# Nanobody substitutions against TFB5

The target is TFB5 from Heterotrichida, a small subunit of the general transcription and DNA repair factor IIH. The site combines an exposed β-strand with a neighbouring helical surface.

Target sequence, possibly one domain of the protein: MVKKSEGIFICCDEPIKQYLRYLDQNHKFIIRDLGEGQLFIRQDAIKSVKEWVEEYLDQQTFRKPESANNFTN

Starting nanobody (VHH): QVQLVQSGGGLVQAGGSLRLSCAASVRISGLNTMGWYRQAPGKQRELVADIYTGFLIVYADSGKGRFTISRDNAKNTVYLQMNRLKPEDTAVYYCHALLRSGTPEEAWGQGTQVTVSS

Backbone model:
Amino acid sequence: MVKKSEGIFICCDEPIKQYLRYLDQNHKFIIRDLGEGQLFIRQDAIKSVKEWVEEYLDQQTFRKPESANNFTN
Amino acid sequence: QVQLVQSGGGLVQAGGSLRLSCAASVRISGLNTMGWYRQAPGKQRELVADIYTGFLIVYADSGKGRFTISRDNAKNTVYLQMNRLKPEDTAVYYCHALLRSGTPEEAWGQGTQVTVSS
């Protein structure tokens, strides 16, 4: 069994980063805050982080505009 | 069902750059994950980078700062730009997609060899 690293780098926009920093208070998954929308997190937390981000996006008051996302062109 | 066709790869000297491409046979929009894994001989397949939902980009520690993942939805293509390549990056690189269209569907590309000579 070979472990490659203890953490994973994630990049996201600032509102999502702030949401994750809030969750970190109880879940303790952030190893290092790298600034500029970047975090270094525990590798075992990536599934939870993806689920929390999905939850965050679903809980937005209104549907976000199409122009801001991964549907370019 | 979903087919991923890879291009790029090959032999390059240490310090060099390569760009890998992966085209999907279906539209890569919505809440899908696409990305790259690699496997060196005698090692387990490991994540290199992926794009989740278009809002979250994930990078493994080994390539951080040297590798950049991007996506072109109009061309149904994901790219991996690899700079400052090291002999340790030598591996077969696989494109991966997980589609969440009611019934999750996982797809892998055919693999492409990247060899970095010292």

Numbering is sequential along each chain and follows no antibody scheme. Initially, the binder's CDR2 dominates the interface. Its Ile57 and Tyr59 form backbone hydrogen bonds with target Cys11 and Phe9, Asp50 forms a salt bridge with target Lys50, and Tyr52 hydrogen-bonds to target Glu54.

All structures and binding effects here are computed rather than measured. Each mutant is built from, and compared with, the best design so far, called the incumbent.

## F55H

What does F55H do to binding?

Result: It strengthens predicted binding. In CDR2, Phe55 rests against target Ile16, Leu57 and Lys64, whereas the smaller, more polar histidine keeps Leu57. The pose shifts, and binder Lys64 loses its hydrogen bond to target Gln38. These losses do not explain the gain. F55H is carried forward.

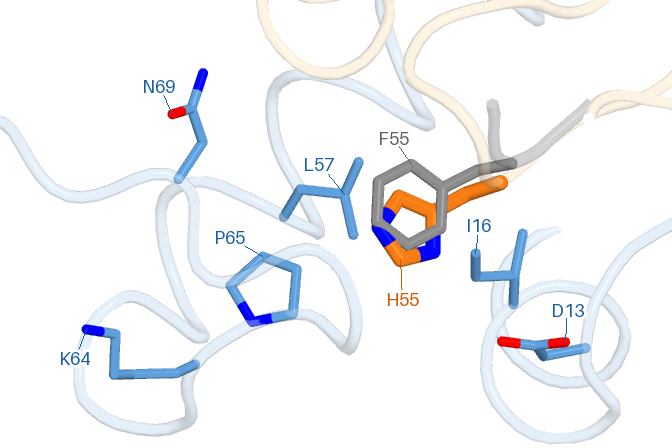
F55H, with the old side chain gray, the new one orange, and target residues including Ile16, Leu57 and Lys64 blue. Only one of the repeated predictions is pictured each time, with dashes for its possible hydrogen bonds; a bond that most other predictions lack is treated as absent in the text.

## D50Y, I57V and S101R

Is this mutant a weaker or stronger partner for the target?

Result: Far weaker, the prediction says. Tyr50 cannot keep the salt bridge to target Lys50, and binder Tyr52 loses its hydrogen bond to target Glu54. Val57 preserves the backbone pairing, while CDR3 position 101 stays unengaged. The lost polar bonds are plausible causes, though no substitution is isolated.

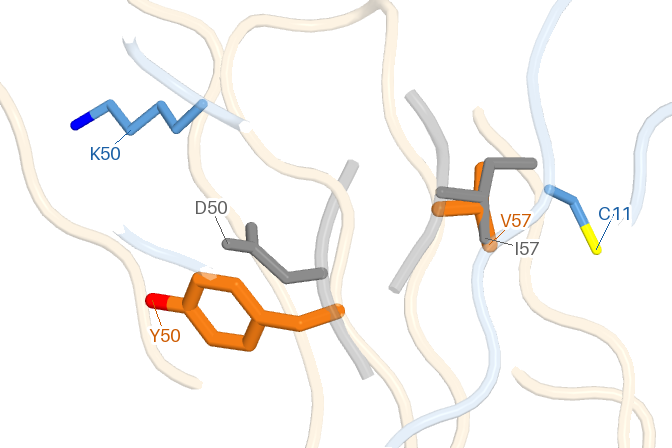
I57V and D50Y with target Cys11 and Lys50.

## Y52W, H55I and Y59M

Can I make these substitutions without losing binding?

Result: Yes, binding is expected to hold steady. In a shifted pose, Trp52 trades the hydrogen bond for packing against target Val53, Glu54 and Leu57. Ile55 still meets target Leu57, and Met59 keeps the backbone bond to target Phe9. The incumbent stays.

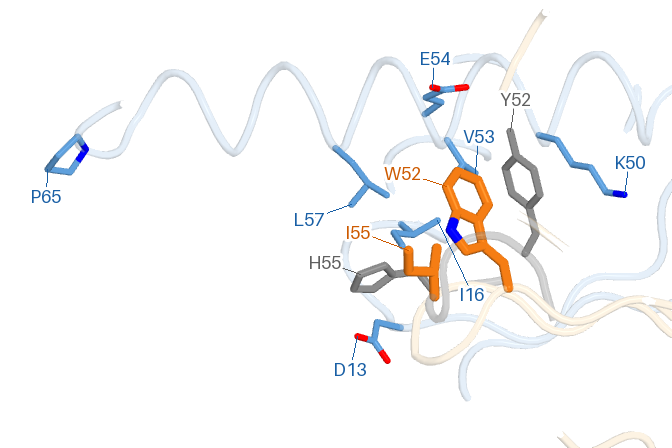
H55I and Y52W near target Val53, Glu54 and Leu57.

## Y52W

What does Y52W alone do to binding?

Result: It weakens modelled binding. Tryptophan lies against target Val53 and Glu54 but lacks tyrosine's hydroxyl. Losing the hydrogen bond to Glu54 may outweigh a new salt bridge to it from binder Arg100. The previous mutant's other substitutions apparently offset this cost.

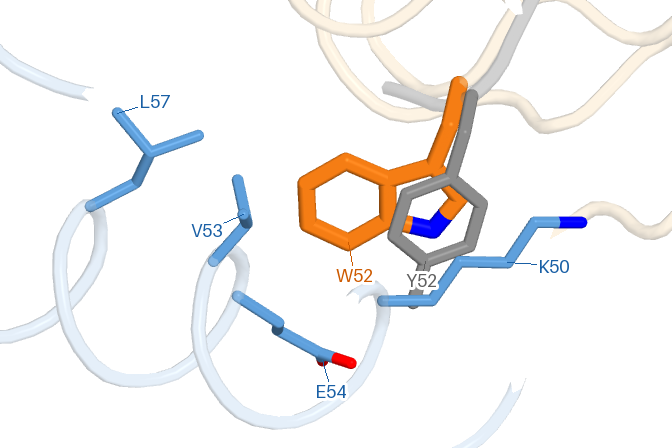
Y52W with target Lys50, Val53, Glu54 and Leu57.

## T53F, V58Y and Y59L

Does this CDR2 combination make a weaker or stronger partner?

Result: A far weaker one, as computed. In the incumbent, Thr53 grazes target Leu57, Val58 nestles against target Ile8, Ile10 and Ile46, and Tyr59 pairs with target Phe9. Tyrosine might crowd those isoleucines, but the mutant cannot be placed reliably, so contacts cannot identify the cause.

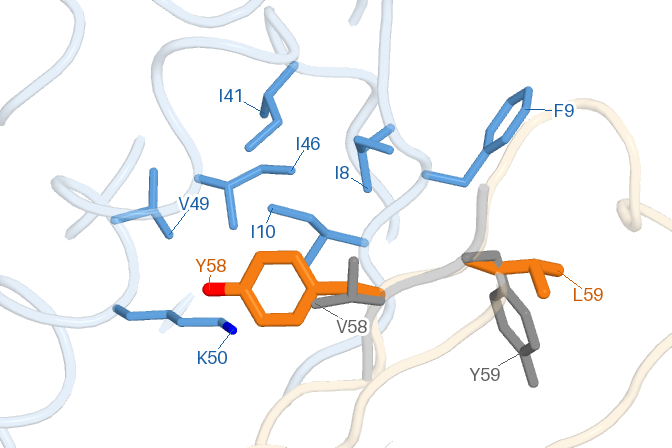
V58Y and Y59L near target Ile8, Phe9, Ile10 and Ile46.

## H55G

Can I order H55G without worrying about binding?

Result: No, binding is predicted to drop. His55 leans on target Leu57, whereas glycine only brushes target Cys11. Although binder Leu56 gains contact with target Cys12, removing the side chain probably sacrifices useful packing and may loosen CDR2.

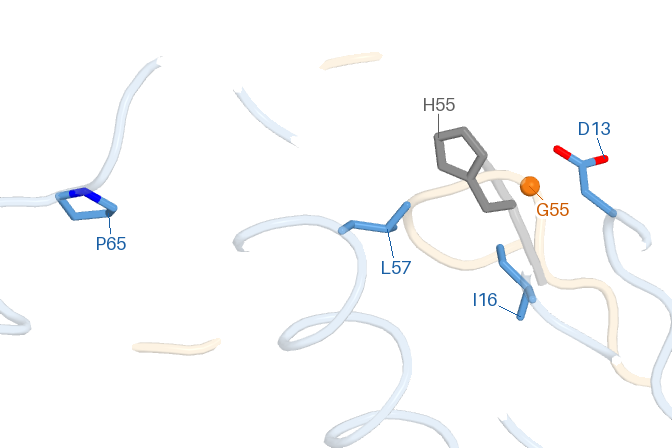
H55G with target Asp13, Ile16, Leu57 and Pro65.

## S101G

What does S101G do to binding?

Result: Nothing notable; computed binding holds steady. Neither residue at this CDR3 position makes a lasting target contact, which probably explains the tolerance. Binder Leu56 picks up target Cys12, but the incumbent stays.

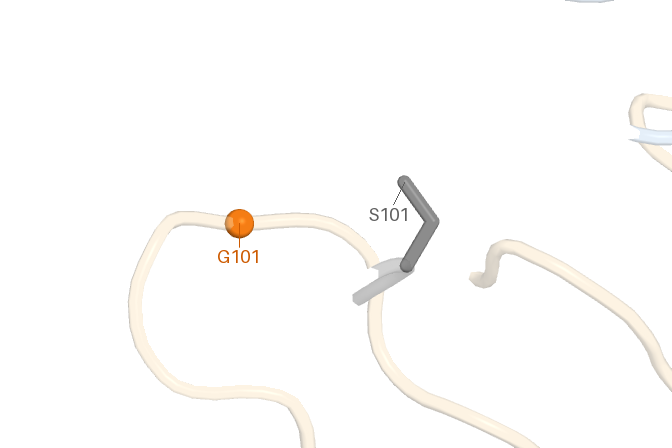
S101G, with the old binder laid onto the new pose and no target residue close enough to draw.

## L56V

Is the L56V mutant a weaker or stronger partner?

Result: Weaker, by prediction. In CDR2, Leu56 contacts target Ile10, while valine instead meets target Cys12, Ile16 and Val53. Binder Tyr52 also gains contact with Val53. The shorter, β-branched side chain may fit less well despite having more neighbours.

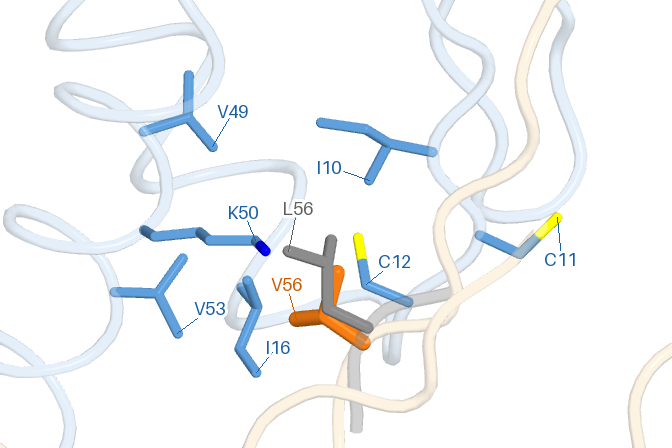
L56V among target Ile10, Cys12, Ile16 and Val53.

## S29L

Can I introduce S29L and keep binding?

Result: Yes, predicted binding is about the same. Neither serine nor leucine engages the target steadily from this CDR1 position, so the added hydrophobic surface seems unused. Binder Leu56 again meets target Cys12, and the incumbent is retained.

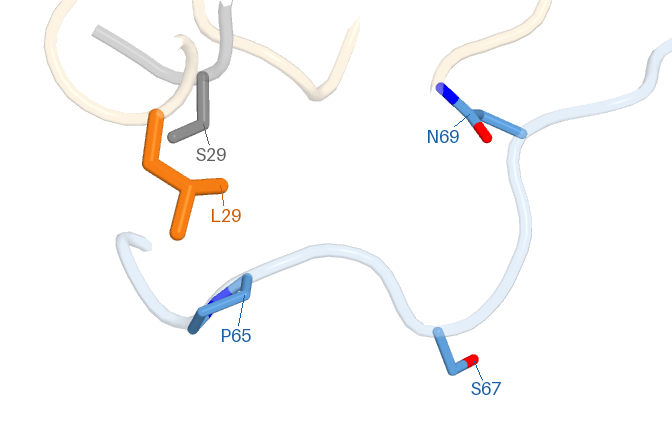
S29L with target Pro65, Ser67 and Asn69.

## R27Q, I57Y and V58Y

What do these substitutions do to binding?

Result: They greatly weaken modelled binding. CDR1 position 27 remains unengaged, and Tyr57 keeps the backbone bond to target Cys11. Tyr58 retains valine's isoleucine contacts and adds target Lys50. The contacts do not explain the drop, though two bulky rings might strain the paired strand.

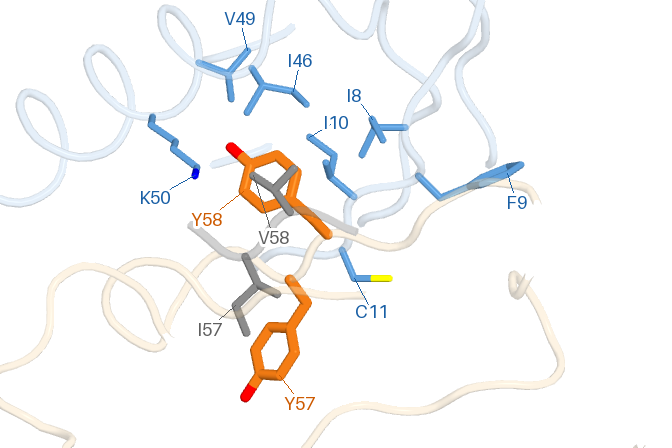
V58Y and I57Y near target Ile8, Ile10, Cys11, Ile46 and Lys50.

## V58R

Does V58R make a weaker or stronger partner?

Result: Weaker, according to the computation. Arginine keeps target Ile8 and Ile46 but loses Ile10, and brings positive charge near target Lys50. That lysine's salt bridge with binder Asp50 disappears. Repulsion and a poor match to the hydrophobic patch are likely reasons.

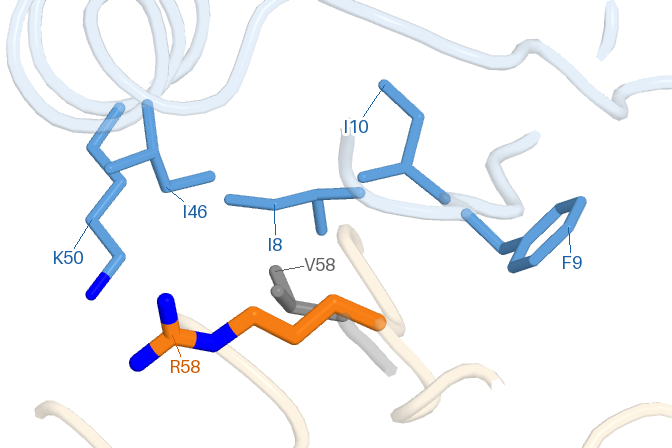
V58R near target Ile8, Ile10, Ile46 and Lys50.

## L98R

Can I order L98R without losing binding?

Result: Yes, binding is expected to improve. Neither leucine nor arginine at this CDR3 position holds a steady target contact, so the gain has no direct explanation. Longer-range attraction to the target's acidic helix is one possibility. This mutant becomes the incumbent.

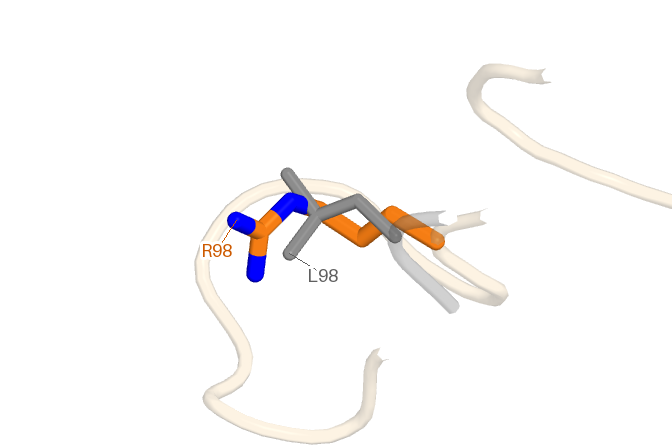
L98R, with no target residue close enough to draw.

## T53I

What does T53I do to binding?

Result: Nothing notable is predicted. In CDR2, Thr53 skims target Val53 and Leu57, while the more hydrophobic isoleucine settles against both and Glu54. The extra contact brings no evident benefit, and the incumbent stays.

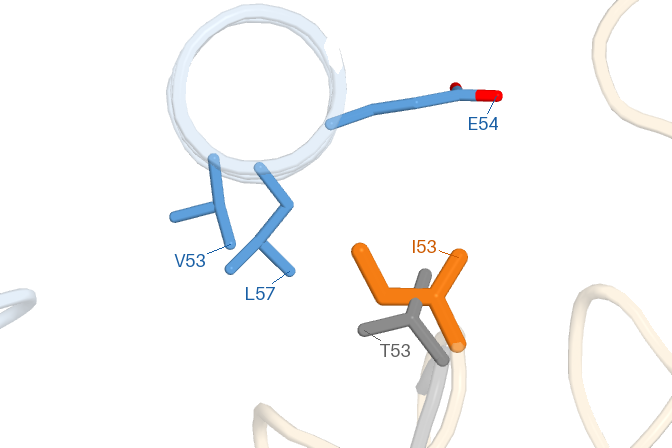
T53I with target Val53, Glu54 and Leu57.

## N32L, S101A and G102Y

Is this mutant a weaker or stronger partner?

Result: Weaker, as modelled. In the current incumbent, Ser101 hydrogen-bonds to target Glu54, which alanine's side chain cannot do. CDR1 position 32 only grazes Glu54 before and after, and CDR3 position 102 remains unengaged. The missing hydroxyl may matter, but its effect is not isolated.

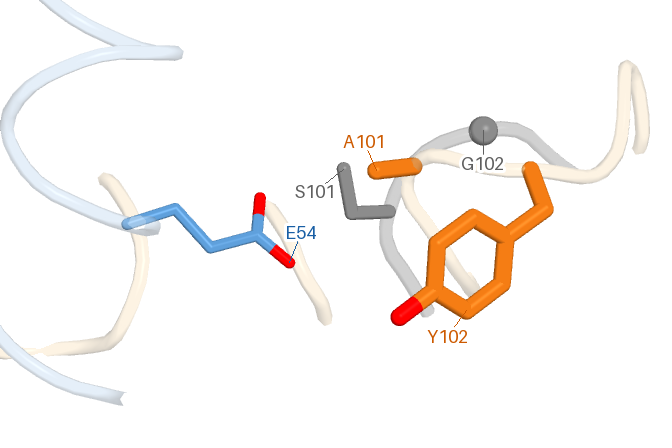
G102Y and S101A with target Glu54.

## N32L, V58L and E106R

Can I combine these substitutions without losing binding?

Result: Yes, predicted binding improves. Leu32 packs against target Glu54 and Leu57, where asparagine only brushed Glu54. Leu58 exchanges target Ile8 and Ile46 for Ile10 and Lys50, while binder framework Leu47 covers the vacated pair. In CDR3, Arg106 replaces an unengaged glutamate and forms a salt bridge with target Glu54, despite lying near target Lys50.

Binder Tyr52 switches from packing to hydrogen bonding with that lysine, and His55 loses target Ile16 and Leu57. Better charge matching and redistributed packing may both contribute. All three substitutions are carried forward.

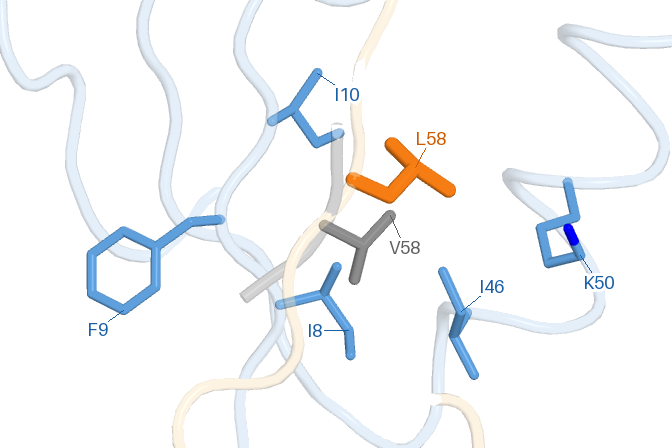
V58L near target Ile8, Ile10, Ile46 and Lys50.

## T53I, Y59S and G102Y

What does this combination do to binding?

Result: It strengthens computed binding. Ile53 adds a light touch on target Thr61 to the one on Leu57, Ser59 preserves the backbone bond to target Phe9, and Tyr102, like glycine, skims target Asp58.

Elsewhere, binder Arg100 gains packing against target Asp58 and Phe62, and Ser101 hydrogen-bonds to Asp58. Binder His55 and Arg98 lose packing against target Asp13 and Glu54, respectively. A better-seated CDR3 may explain the gain, which belongs to the set. All three join the incumbent.

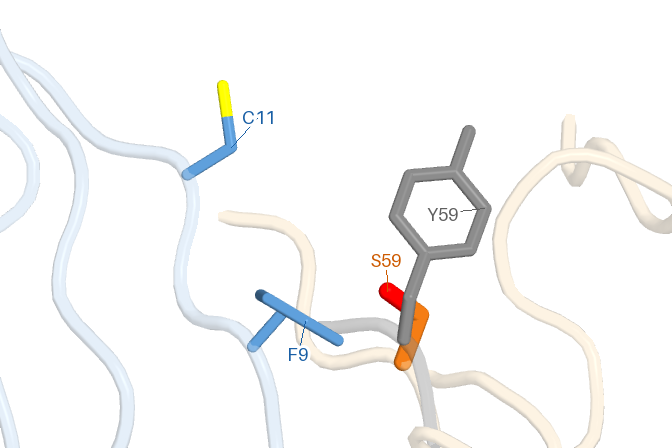
Y59S with target Phe9 and Cys11.

## Y52F, L56S and R106E

Is this mutant a weaker or stronger partner?

Result: Far weaker in the prediction, with no trustworthy pose. Y52F removes the hydroxyl that bonds to target Lys50 and Glu54. L56S removes hydrophobic bulk facing target Val53 and Leu57, and R106E reverses the charge paired with Glu54. Any of these could contribute.

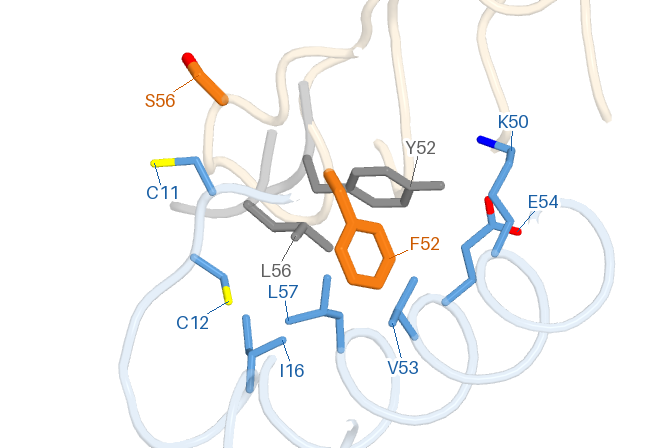
Y52F and L56S, laid onto the earlier design's pose, near target Lys50, Val53, Glu54 and Leu57.

## What the target wants

The best design carries N32L, T53I, F55H, V58L, Y59S, L98R, G102Y and E106R. Its interface is modelled confidently, and its predicted binding is far better than the starting nanobody's.

Final sequence: QVQLVQSGGGLVQAGGSLRLSCAASVRISGLLTMGWYRQAPGKQRELVADIYIGHLILSADSGKGRFTISRDNAKNTVYLQMNRLKPEDTAVYYCHARLRSYTPERAWGQGTQVTVSS

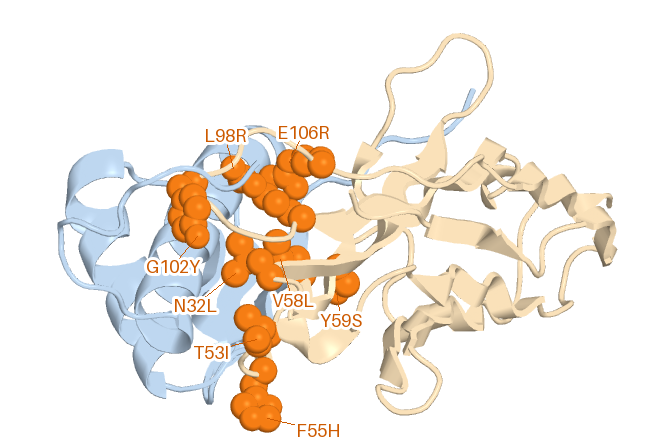
The whole final complex, with the target pale blue, the binder pale orange and side chains that differ from the start as orange spheres.

The predictions favor a CDR2 strand paired with target Cys11 and Phe9 through binder positions 57 and 59. These are backbone bonds, and position 59 accommodates quite different side chains. Beside them, the hydrophobic surface suits leucine at binder positions 47 and 56, and valine or leucine at 58. Histidine fares better than phenylalanine or glycine at 55.

Along the target helix, the favored design pairs binder Asp50 with target Lys50 and uses the Tyr52 hydroxyl to reach Lys50 and Glu54. Binder Leu32 adds packing, while CDR3 complements the acidic residues: Arg98 and Arg106 meet target Glu54, and Arg100 and Ser101 meet target Asp58.

The predictions argue against tryptophan alone at binder position 52, glycine at 55, valine at 56 and arginine at 58. Tyrosine at 58 and loss of Asp50 also look risky, although that evidence comes only from combined substitutions.